The binder covered a surface of an anti-sigma factor antagonist from the Bacteroidota/Chlorobiota group, where helices and neighboring loops present a mixture of nonpolar and charged side chains. The binder was a nanobody (VHH) of 123 residues, numbered here sequentially along the chain and not by an antibody scheme. All structures were computed, and every statement about binding is a prediction drawn from a modeled interface, not a measurement.

Target sequence: MQFSEERTGKFYVLNVSGRLDASTSSSFEEKLTSIIDSGEKNILINFKELDYISSMGLRVLLQAAKKVKVSQGSISLCEMKDNILEVFDIAGFTQVFQIYKTYNDAVA

Starting nanobody: QVQLVESGGGLVQAGGSLRLSCAASGRTSGIPSMAWFRQAPGKEREFVAAVNWNGGTKYADSVKGRFTISRDNAKNTVFLQMNSLKPEDTAVYYCAALDLDDGGSYDDVFNYWGQGTQVTVSS

Co-folded model of the target and the binder:
């Protein structure tokens, strides 16, 4: 699992590649917690290169969204492959997160 | 561990109604989403409806406007009210739950499934 980071306008962008499963979810949690604790309030996660997400990956994401909301911030998601978006849709997470089809829509 | 038990299935004439129930028991405190799926003979299991703990809902296009999902959080029970039933709705209906407190690795989002209840709609 690989991360890269950038800023675009008001957003702190986290690009995620590979798989979010039991073996990688702790690294994802550490990265998100670090970003939130540094004071970033407008976080965009780019899932363009994400191939798989498990229930553990979903848990990390939801906990991070709760944490940043305490700081009056938000987490937005973009660029999900169809299979990943279907997972979020069925689990009801499209009502929890602001999800954009494209990066450009998310940062506009 | 979570156990899911469906009930309310049966035989009904086209145009009729049924109400399915799914009771969750055991450790239920970490369940943010529950759903109904169905599987007709010779077909893949398909999504029907889901409800999250905040009351948000999602429906498959084929059932929208006819089926209503609801949830009694106090009793950890989810219901599927099925109106205007068609022969195409004939299937085994499965209840499913997502439990975010389960730290195991799973290939599916929903990590708990019931045994299913048969719904048969006669023409």
């Amino acid at each position: 699992m690989q991360f890269s980071e950038e800023r675009t306008g008001k957003f702190y962008v986290l690009n995620v590649s590979g798989r979010l499963d039991a073996s990688t979810s702790s690294s994802f949690e550490e990265k998100l917690t670090s970003i939130i604790d540094s004071g970033e309030k407008n976080i965009l996660i780019n899932f363009k290169e994400l191939d798989y997400i498990s229930s553990m990956g979903l848990r990390v994401l939801l906990q991070a969204a709760k944490k940043v909301k305490v700081s009056q911030g938000s987490i937005s998601l973009c660029e999900m492959k169809d299979n990943i978006l279907e997972v979020f849709d069925i689990a009801g997470f499209t009502q929890v997160f602001q999800i954009y089809k494209t990066y450009n829509d998310a940062v506009a | 561990q979570v156990q899911l038990v469906e009930s309310g299935g049966g035989l009904v004439q086209a145009g009729g109604s049924l109400r399915l129930s799914c009771a969750a028991s055991g450790r239920t405190s970490g369940i943010p989403s529950m759903a109904w799926f169905r599987q007709a003979p010779g077909k893949e299991r398909e999504f029907v409806a889901a409800v999250n703990w905040n009351g948000g809902t999602k429906y498959a296009d084929s059932v929208k406007g006819r089926f209503t999902i609801s949830r009694d959080n106090a009793k950890n029970t989810v219901f599927l009210q099925m109106n205007s039933l068609k022969p195409e709705d004939t299937a085994v209906y499965y209840c499913a739950a997502l439990d975010l407190d389960d730290g195991g690795s799973y290939d599916d989002v929903f990590n708990y499934w019931g045994q299913g209840t048969q719904v048969t709609v006669s023409s």

In the starting model, the nanobody's CDR3 loop placed Leu98 against target Ser55 and Ala91, Leu100 against Arg59 and Phe93, Val109 against Val87, and Phe110 against Ile90. Framework residue Phe47 also met target Ile90. Lys58 of CDR2 formed a salt bridge with target Asp89, and Ser33 of CDR1 hydrogen-bonded to the backbone of target Ala91. Each mutant was made from, and compared with, the best design so far, called the incumbent.

## Mutant 1: position 102

With proline in place of Asp102 in CDR3, the nanobody ranked about the same as the starting design. The aspartate had made no consistent contact with the target. The mutant could not be placed reliably, so the effect of removing a charge and stiffening the loop remained uncertain. The starting design stayed the incumbent.

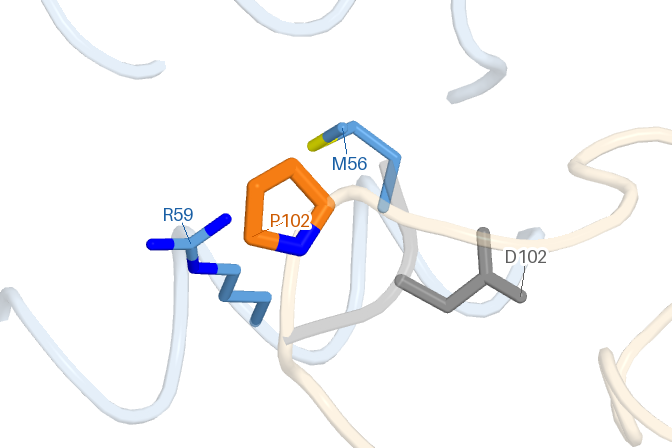
Proline in place of nanobody Asp102 is shown with target Met56 and Arg59, with the old side chain gray, the new one orange and target residues blue, as in all close-ups. Dashes in these pictures mark polar contacts in a single prediction; the text counts only contacts that most of the models share.

## Mutant 2: position 100

Arginine in place of Leu100 in CDR3 ranked worse and was discarded. The leucine had rested against target Arg59 and Phe93, whereas the mutant's binding position was uncertain. Losing a compact nonpolar side chain beside the phenylalanine ring was a plausible cause, although no dependable model confirmed it.

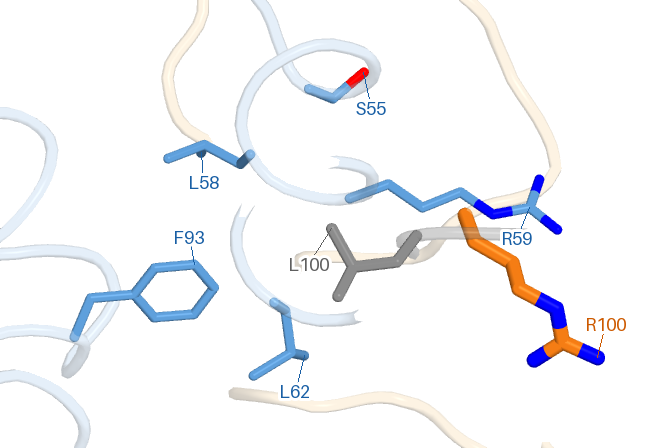
Arginine in place of Leu100, laid onto the earlier design's pose, is shown with target Ser55, Leu58, Arg59, Leu62 and Phe93.

## Mutant 3: position 110

Isoleucine in place of Phe110 in CDR3 was predicted to bind more weakly. The phenylalanine ring had lain against target Ile90, and the mutant gave no trustworthy arrangement of the complex. Isoleucine is hydrophobic too, but its smaller, branched side chain may have covered that spot less well. Phe110 was retained.

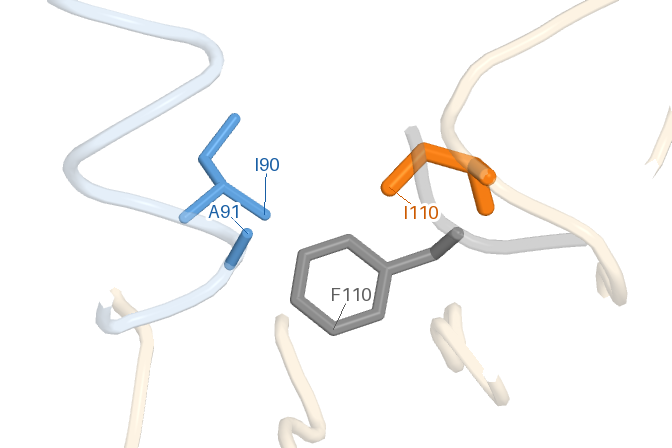
Isoleucine in place of Phe110 is shown with target Ile90 and Ala91.

## Mutant 4: position 52

With tryptophan in place of Asn52 in CDR2, predicted binding was far stronger. The asparagine had only grazed target Gly92 and Gln95. The tryptophan lay across Ile90, Ala91, Gly92 and Gln95 and hydrogen-bonded to the backbone of Ile90. Alanine and glycine leave the main chain accessible, which probably suited a broad, flat ring.

Elsewhere, nanobody Trp53 gained contact with target Phe93, while Ser33 lost its hydrogen bond to target Ala91. This mutant became the incumbent.

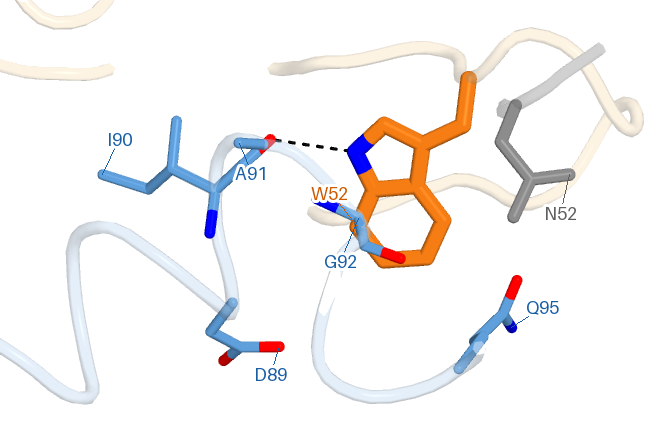
Tryptophan in place of Asn52 is shown with target Asp89, Ile90, Ala91, Gly92 and Gln95.

## Mutant 5: position 106

Phenylalanine in place of Tyr106 in CDR3 left the ranking essentially unchanged. The tyrosine had brushed target Ser54, Ser55 and Met56. The phenylalanine settled against Ala22 and Met56, and its backbone hydrogen-bonded to Ser54. These closer contacts brought no predicted gain, and the tyrosine hydroxyl appeared dispensable. The mutation was not kept.

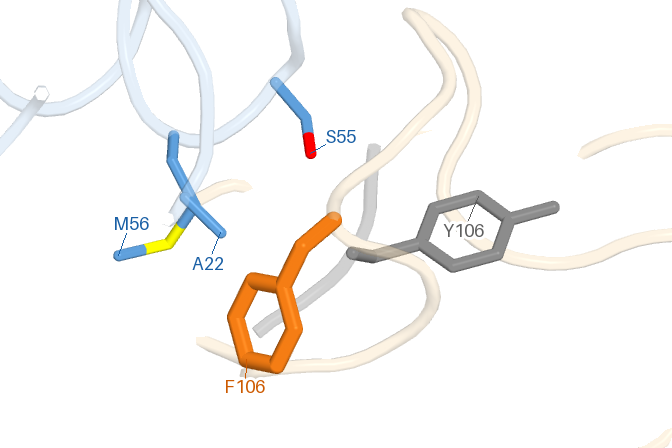
Phenylalanine in place of Tyr106 is shown with target Ala22, Ser55 and Met56.

## Mutant 6: position 110

The mutant with leucine in place of Phe110 ranked far worse. The ring's contact with target Ile90 gave way to a complex that could not be modeled with confidence. As with isoleucine, hydrophobicity alone seemed insufficient, which pointed to the size or flatness of the ring. The incumbent stood.

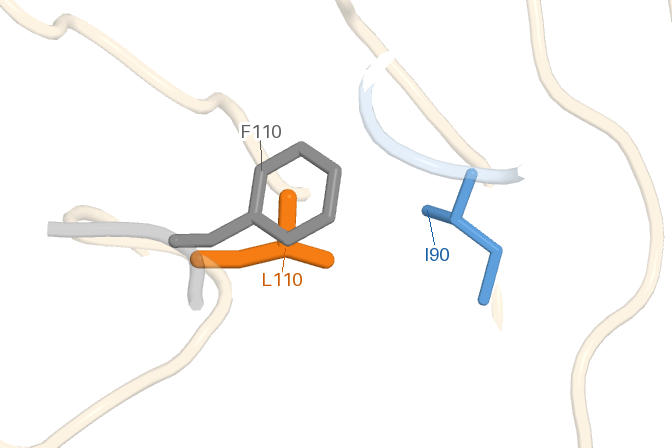
Leucine in place of Phe110 is shown with target Ile90.

## Mutant 7: position 100

Glutamate in place of Leu100 was expected to give a weaker binder and was dropped. It formed a salt bridge with target Lys66 but gave up the leucine's contacts with Arg59 and Phe93. Both a positive and a negative side chain had now ranked below leucine, suggesting that nonpolar contact mattered more here than the sign of the charge.

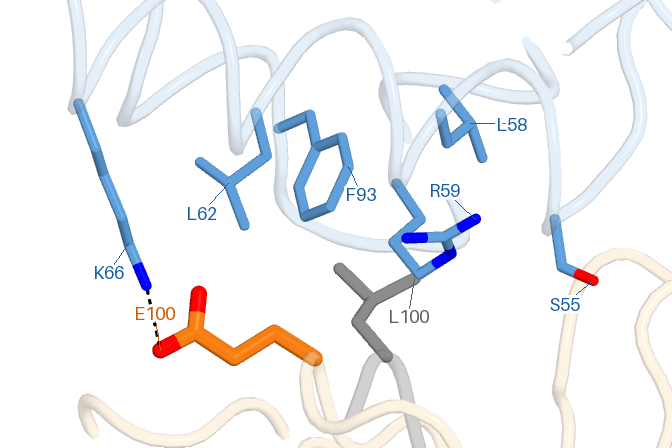
Glutamate in place of Leu100 is shown with target Ser55, Leu58, Arg59, Leu62, Lys66 and Phe93.

## Mutant 8: position 32

Tryptophan in place of Pro32 in CDR1 was predicted to bind more tightly. The proline had had no regular partner on the target. The tryptophan reached a hydrophobic patch formed by target Leu62, Phe93 and Val96 and hydrogen-bonded to the backbone of Ala91. Covering this patch probably outweighed the accompanying loss of contact between nanobody Trp53 and target Phe93. The new incumbent carried both Trp32 and Trp52.

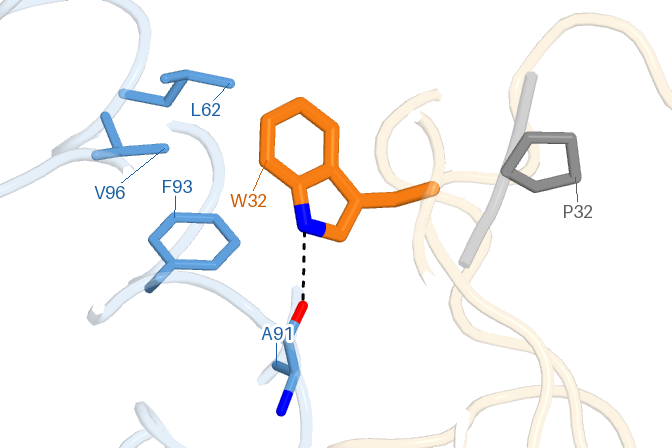
Tryptophan in place of Pro32 is shown with target Leu62, Ala91, Phe93 and Val96.

## Mutant 9: position 104

Predicted binding was about the same with valine in place of Gly104 in CDR3. The glycine had not engaged the target consistently, and the valine only skimmed target Met56. The added nonpolar bulk apparently sat too far out to help, and the glycine stayed.

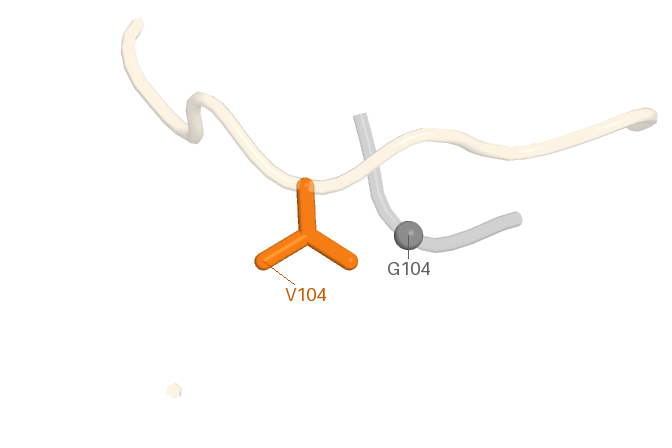
Valine in place of Gly104 is shown, with no target residue close enough to be drawn.

## Mutant 10: position 110

Isoleucine in place of Phe110, now tested alongside Trp32 and Trp52, ranked worse. The isoleucine made only marginal contact with target Ile90. Nanobody Trp32 also lost contact with target Val96, Lys58 with Ile90, and Leu100 with Arg59. New hydrogen bonds from nanobody Trp52 to the target's Asp89 backbone and from Asn111 to target Ser55 did not compensate. The ring may therefore have helped seat the wider interface, and it was kept.

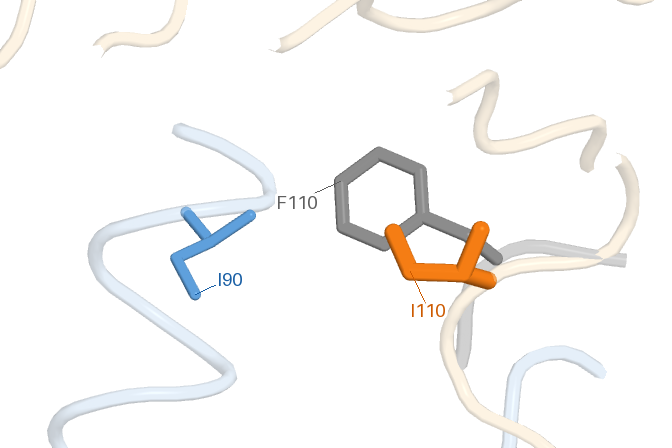
Isoleucine in place of Phe110 is shown with target Ile90.

## Mutant 11: position 102

Arginine in place of Asp102 made no clear difference to the ranking. Where the aspartate had lacked a lasting contact, the longer arginine just reached target Ser55 and Met56. Tolerance of both proline and a charge reversal suggested that this side chain contributed little. The incumbent was unchanged.

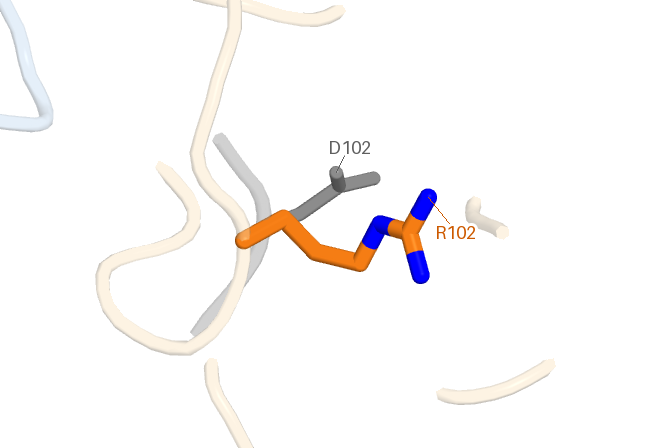
Arginine in place of Asp102 is shown, with no target residue near enough to be drawn.

## Mutant 12: position 108

With serine in place of Asp108 in CDR3, the mutant ranked level with the incumbent and was not adopted. Both residues hydrogen-bonded to target Tyr52 through their backbone, and the serine added a main-chain hydrogen bond with the backbone of target Ser55. Such bonds need no particular side chain, which may explain the tolerance.

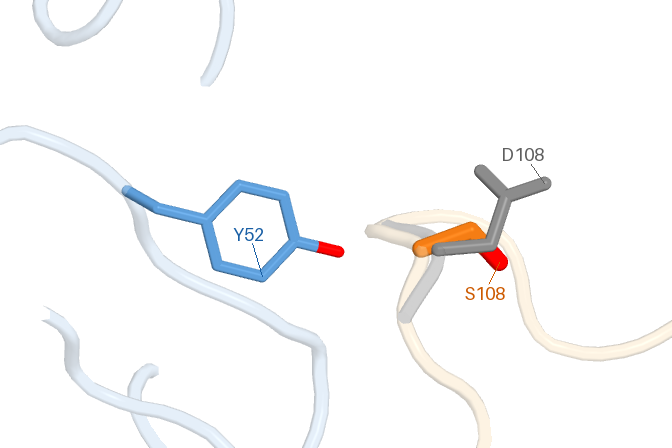
Serine in place of Asp108 is shown with target Tyr52.

## Mutant 13: position 54

Predicted binding was weaker with proline in place of Asn54 in CDR2. The asparagine had lightly touched target Gln95, and the proline made no persistent contact. So small a loss did not readily explain the result. Proline restricts the backbone and lacks an amide hydrogen, so it may have disturbed the loop that carried Trp52. Asn54 remained.

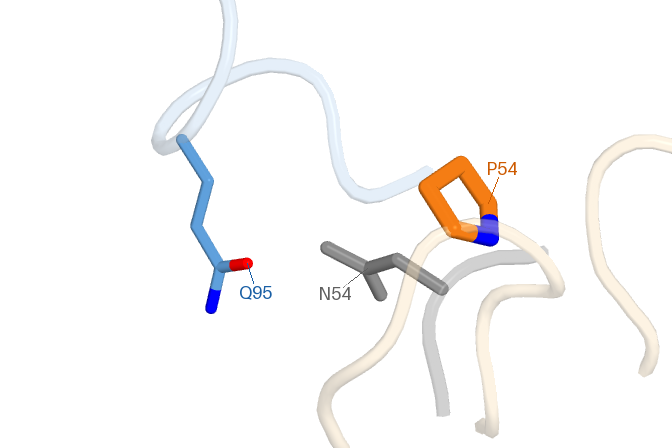
Proline in place of Asn54 is shown with target Gln95.

## Mutant 14: position 100

Asparagine in place of Leu100 ranked worse. It met target Leu62 instead of Arg59 and Phe93, while nanobody Trp53 picked up contact with target Gln95. Asparagine is uncharged and close to leucine in size, so polarity was the likeliest fault it shared with arginine and glutamate. The leucine was retained.

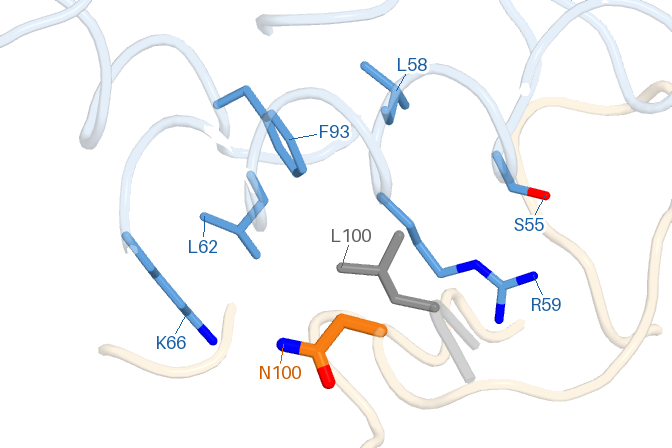
Asparagine in place of Leu100 is shown with target Ser55, Leu58, Arg59, Leu62, Lys66 and Phe93.

## Mutant 15: position 110

Leucine in place of Phe110, this time with Trp32 present, was expected to give a weaker binder. The leucine scarcely reached target Ile90. Nanobody Trp52 gained a hydrogen bond to the backbone of target Asp89 but lost contact with Ala91, and Lys58 lost contact with target Ile90. The resemblance to the isoleucine mutant supported a need for the larger, flat side chain, and Phe110 stayed.

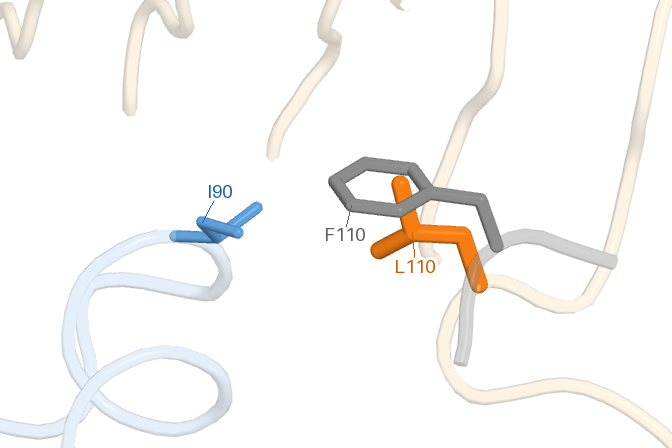
Leucine in place of Phe110 is shown with target Ile90.

## Mutant 16: position 33

Glycine in place of Ser33 in CDR1 ranked about the same as the incumbent. The serine had by then kept only a faint contact with target Ala91. Glycine lost even that, while nanobody Trp52 gained contact with target Ile90. The serine hydroxyl seemed unnecessary, but the mutation offered no advantage and was set aside.

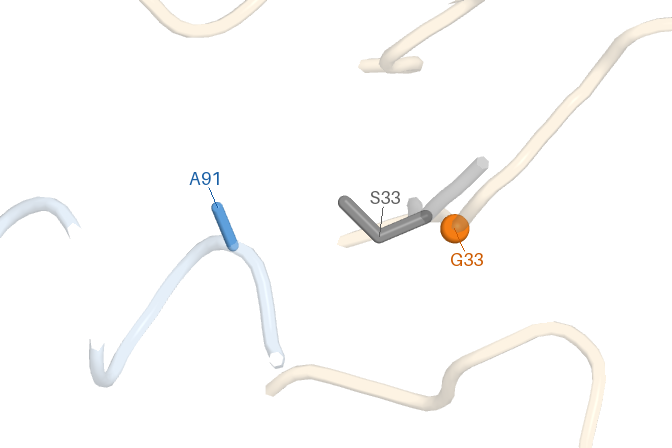
Glycine in place of Ser33 is shown with target Ala91.

## Mutant 17: position 33

With alanine in place of Ser33, the nanobody was predicted to bind more tightly. Both side chains merely grazed target Ala91, so the contacts did not explain the gain. Alanine may have shed an unneeded hydroxyl while keeping the small side chain and backbone restraint that glycine lacks. This mutant became the incumbent.

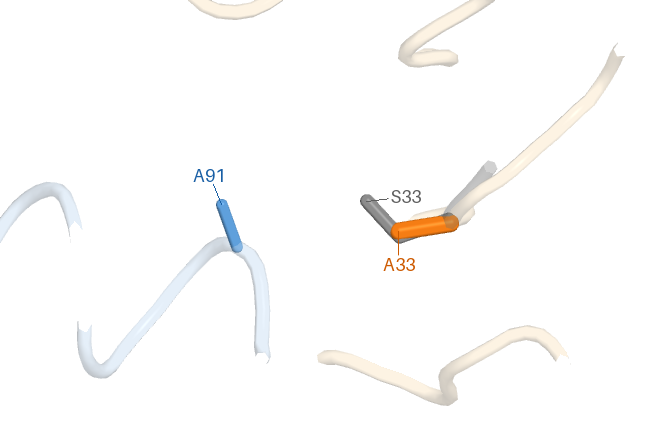
Alanine in place of Ser33 is shown with target Ala91.

## Mutant 18: position 52

Asparagine in place of Trp52, a return to the starting residue, ranked far worse. The hydrogen bond to the backbone of target Ile90 disappeared, as did the contacts with Ala91 and Gln95, leaving only Gly92. A new hydrogen bond from nanobody Asn54 to target Gln95 did not make up the loss. Trp52 thus still mattered with Trp32 and Ala33 present, and it was kept.

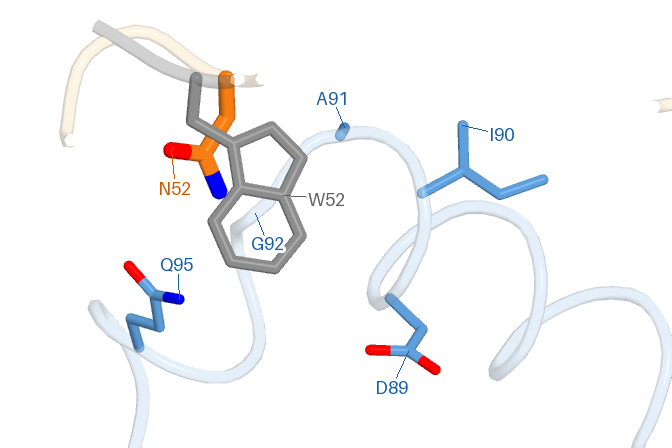
Asparagine in place of Trp52 is shown with target Asp89, Ile90, Ala91, Gly92 and Gln95.

## Mutant 19: position 52

Phenylalanine in place of Trp52 left predicted binding about the same. Its ring covered target Ile90, Ala91 and Gly92, without the tryptophan's hydrogen bond or its contact with Gln95. Elsewhere, nanobody Asn54 hydrogen-bonded to target Gln95, and Asn111 met target Ser55. Taken with the asparagine result, this suggested that aromatic coverage mattered more than the hydrogen bond. The incumbent kept its tryptophan.

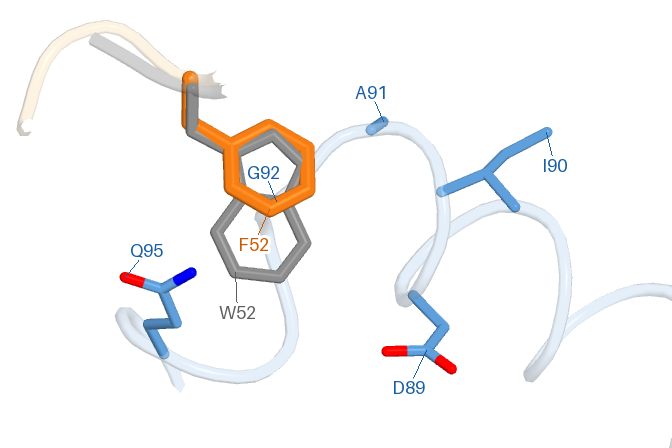
Phenylalanine in place of Trp52 is shown with target Asp89, Ile90, Ala91, Gly92 and Gln95.

## The final design

The best design was mutant 17, which carried tryptophan in place of Pro32, alanine in place of Ser33 and tryptophan in place of Asn52. It ranked far better than the starting nanobody, and its interface was modeled with confidence.

Final nanobody: QVQLVESGGGLVQAGGSLRLSCAASGRTSGIWAMAWFRQAPGKEREFVAAVWWNGGTKYADSVKGRFTISRDNAKNTVFLQMNSLKPEDTAVYYCAALDLDDGGSYDDVFNYWGQGTQVTVSS

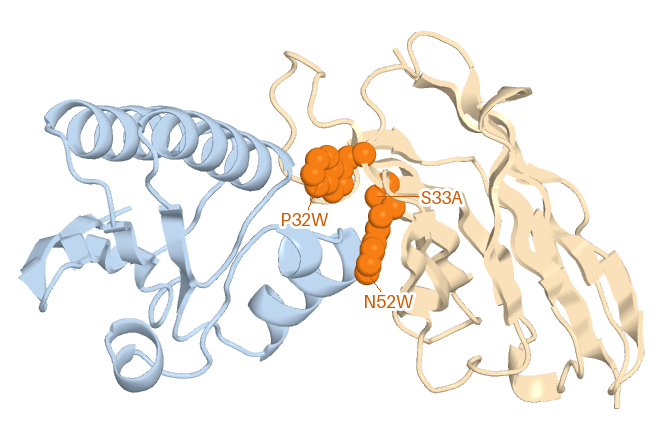
The whole final complex is shown with the target pale blue, the nanobody pale orange and the side chains that differ from the start as orange spheres.

## What the predictions favored

The predictions favored nonpolar coverage of the target from Ile90 to Val96, together with Leu62. Nanobody position 52 called for an aromatic ring, tryptophan or phenylalanine, over target Ala91 and Gly92. Tryptophan at position 32 covered target Leu62, Phe93 and Val96, and alanine was the preferred residue next to it at position 33. Phenylalanine at position 110 suited target Ile90, and leucine at position 100 suited Arg59 and Phe93.

Other nanobody residues supported the final interface but were never varied. Phe47 met target Ile90, Trp53 met Val96, Leu98 met Ser55 and Val109 met Val87. Lys58 kept its salt bridge with target Asp89, and Asp107 hydrogen-bonded to target Ala22 and Tyr52 despite lying near the like charge of Asp21.

The substitutions tried at nanobody positions 102, 104, 106 and 108 changed little, even when they added contacts. The predictions argued against polar or charged residues at position 100, smaller aliphatic side chains at 110, proline at 54 and the small, polar asparagine at 52.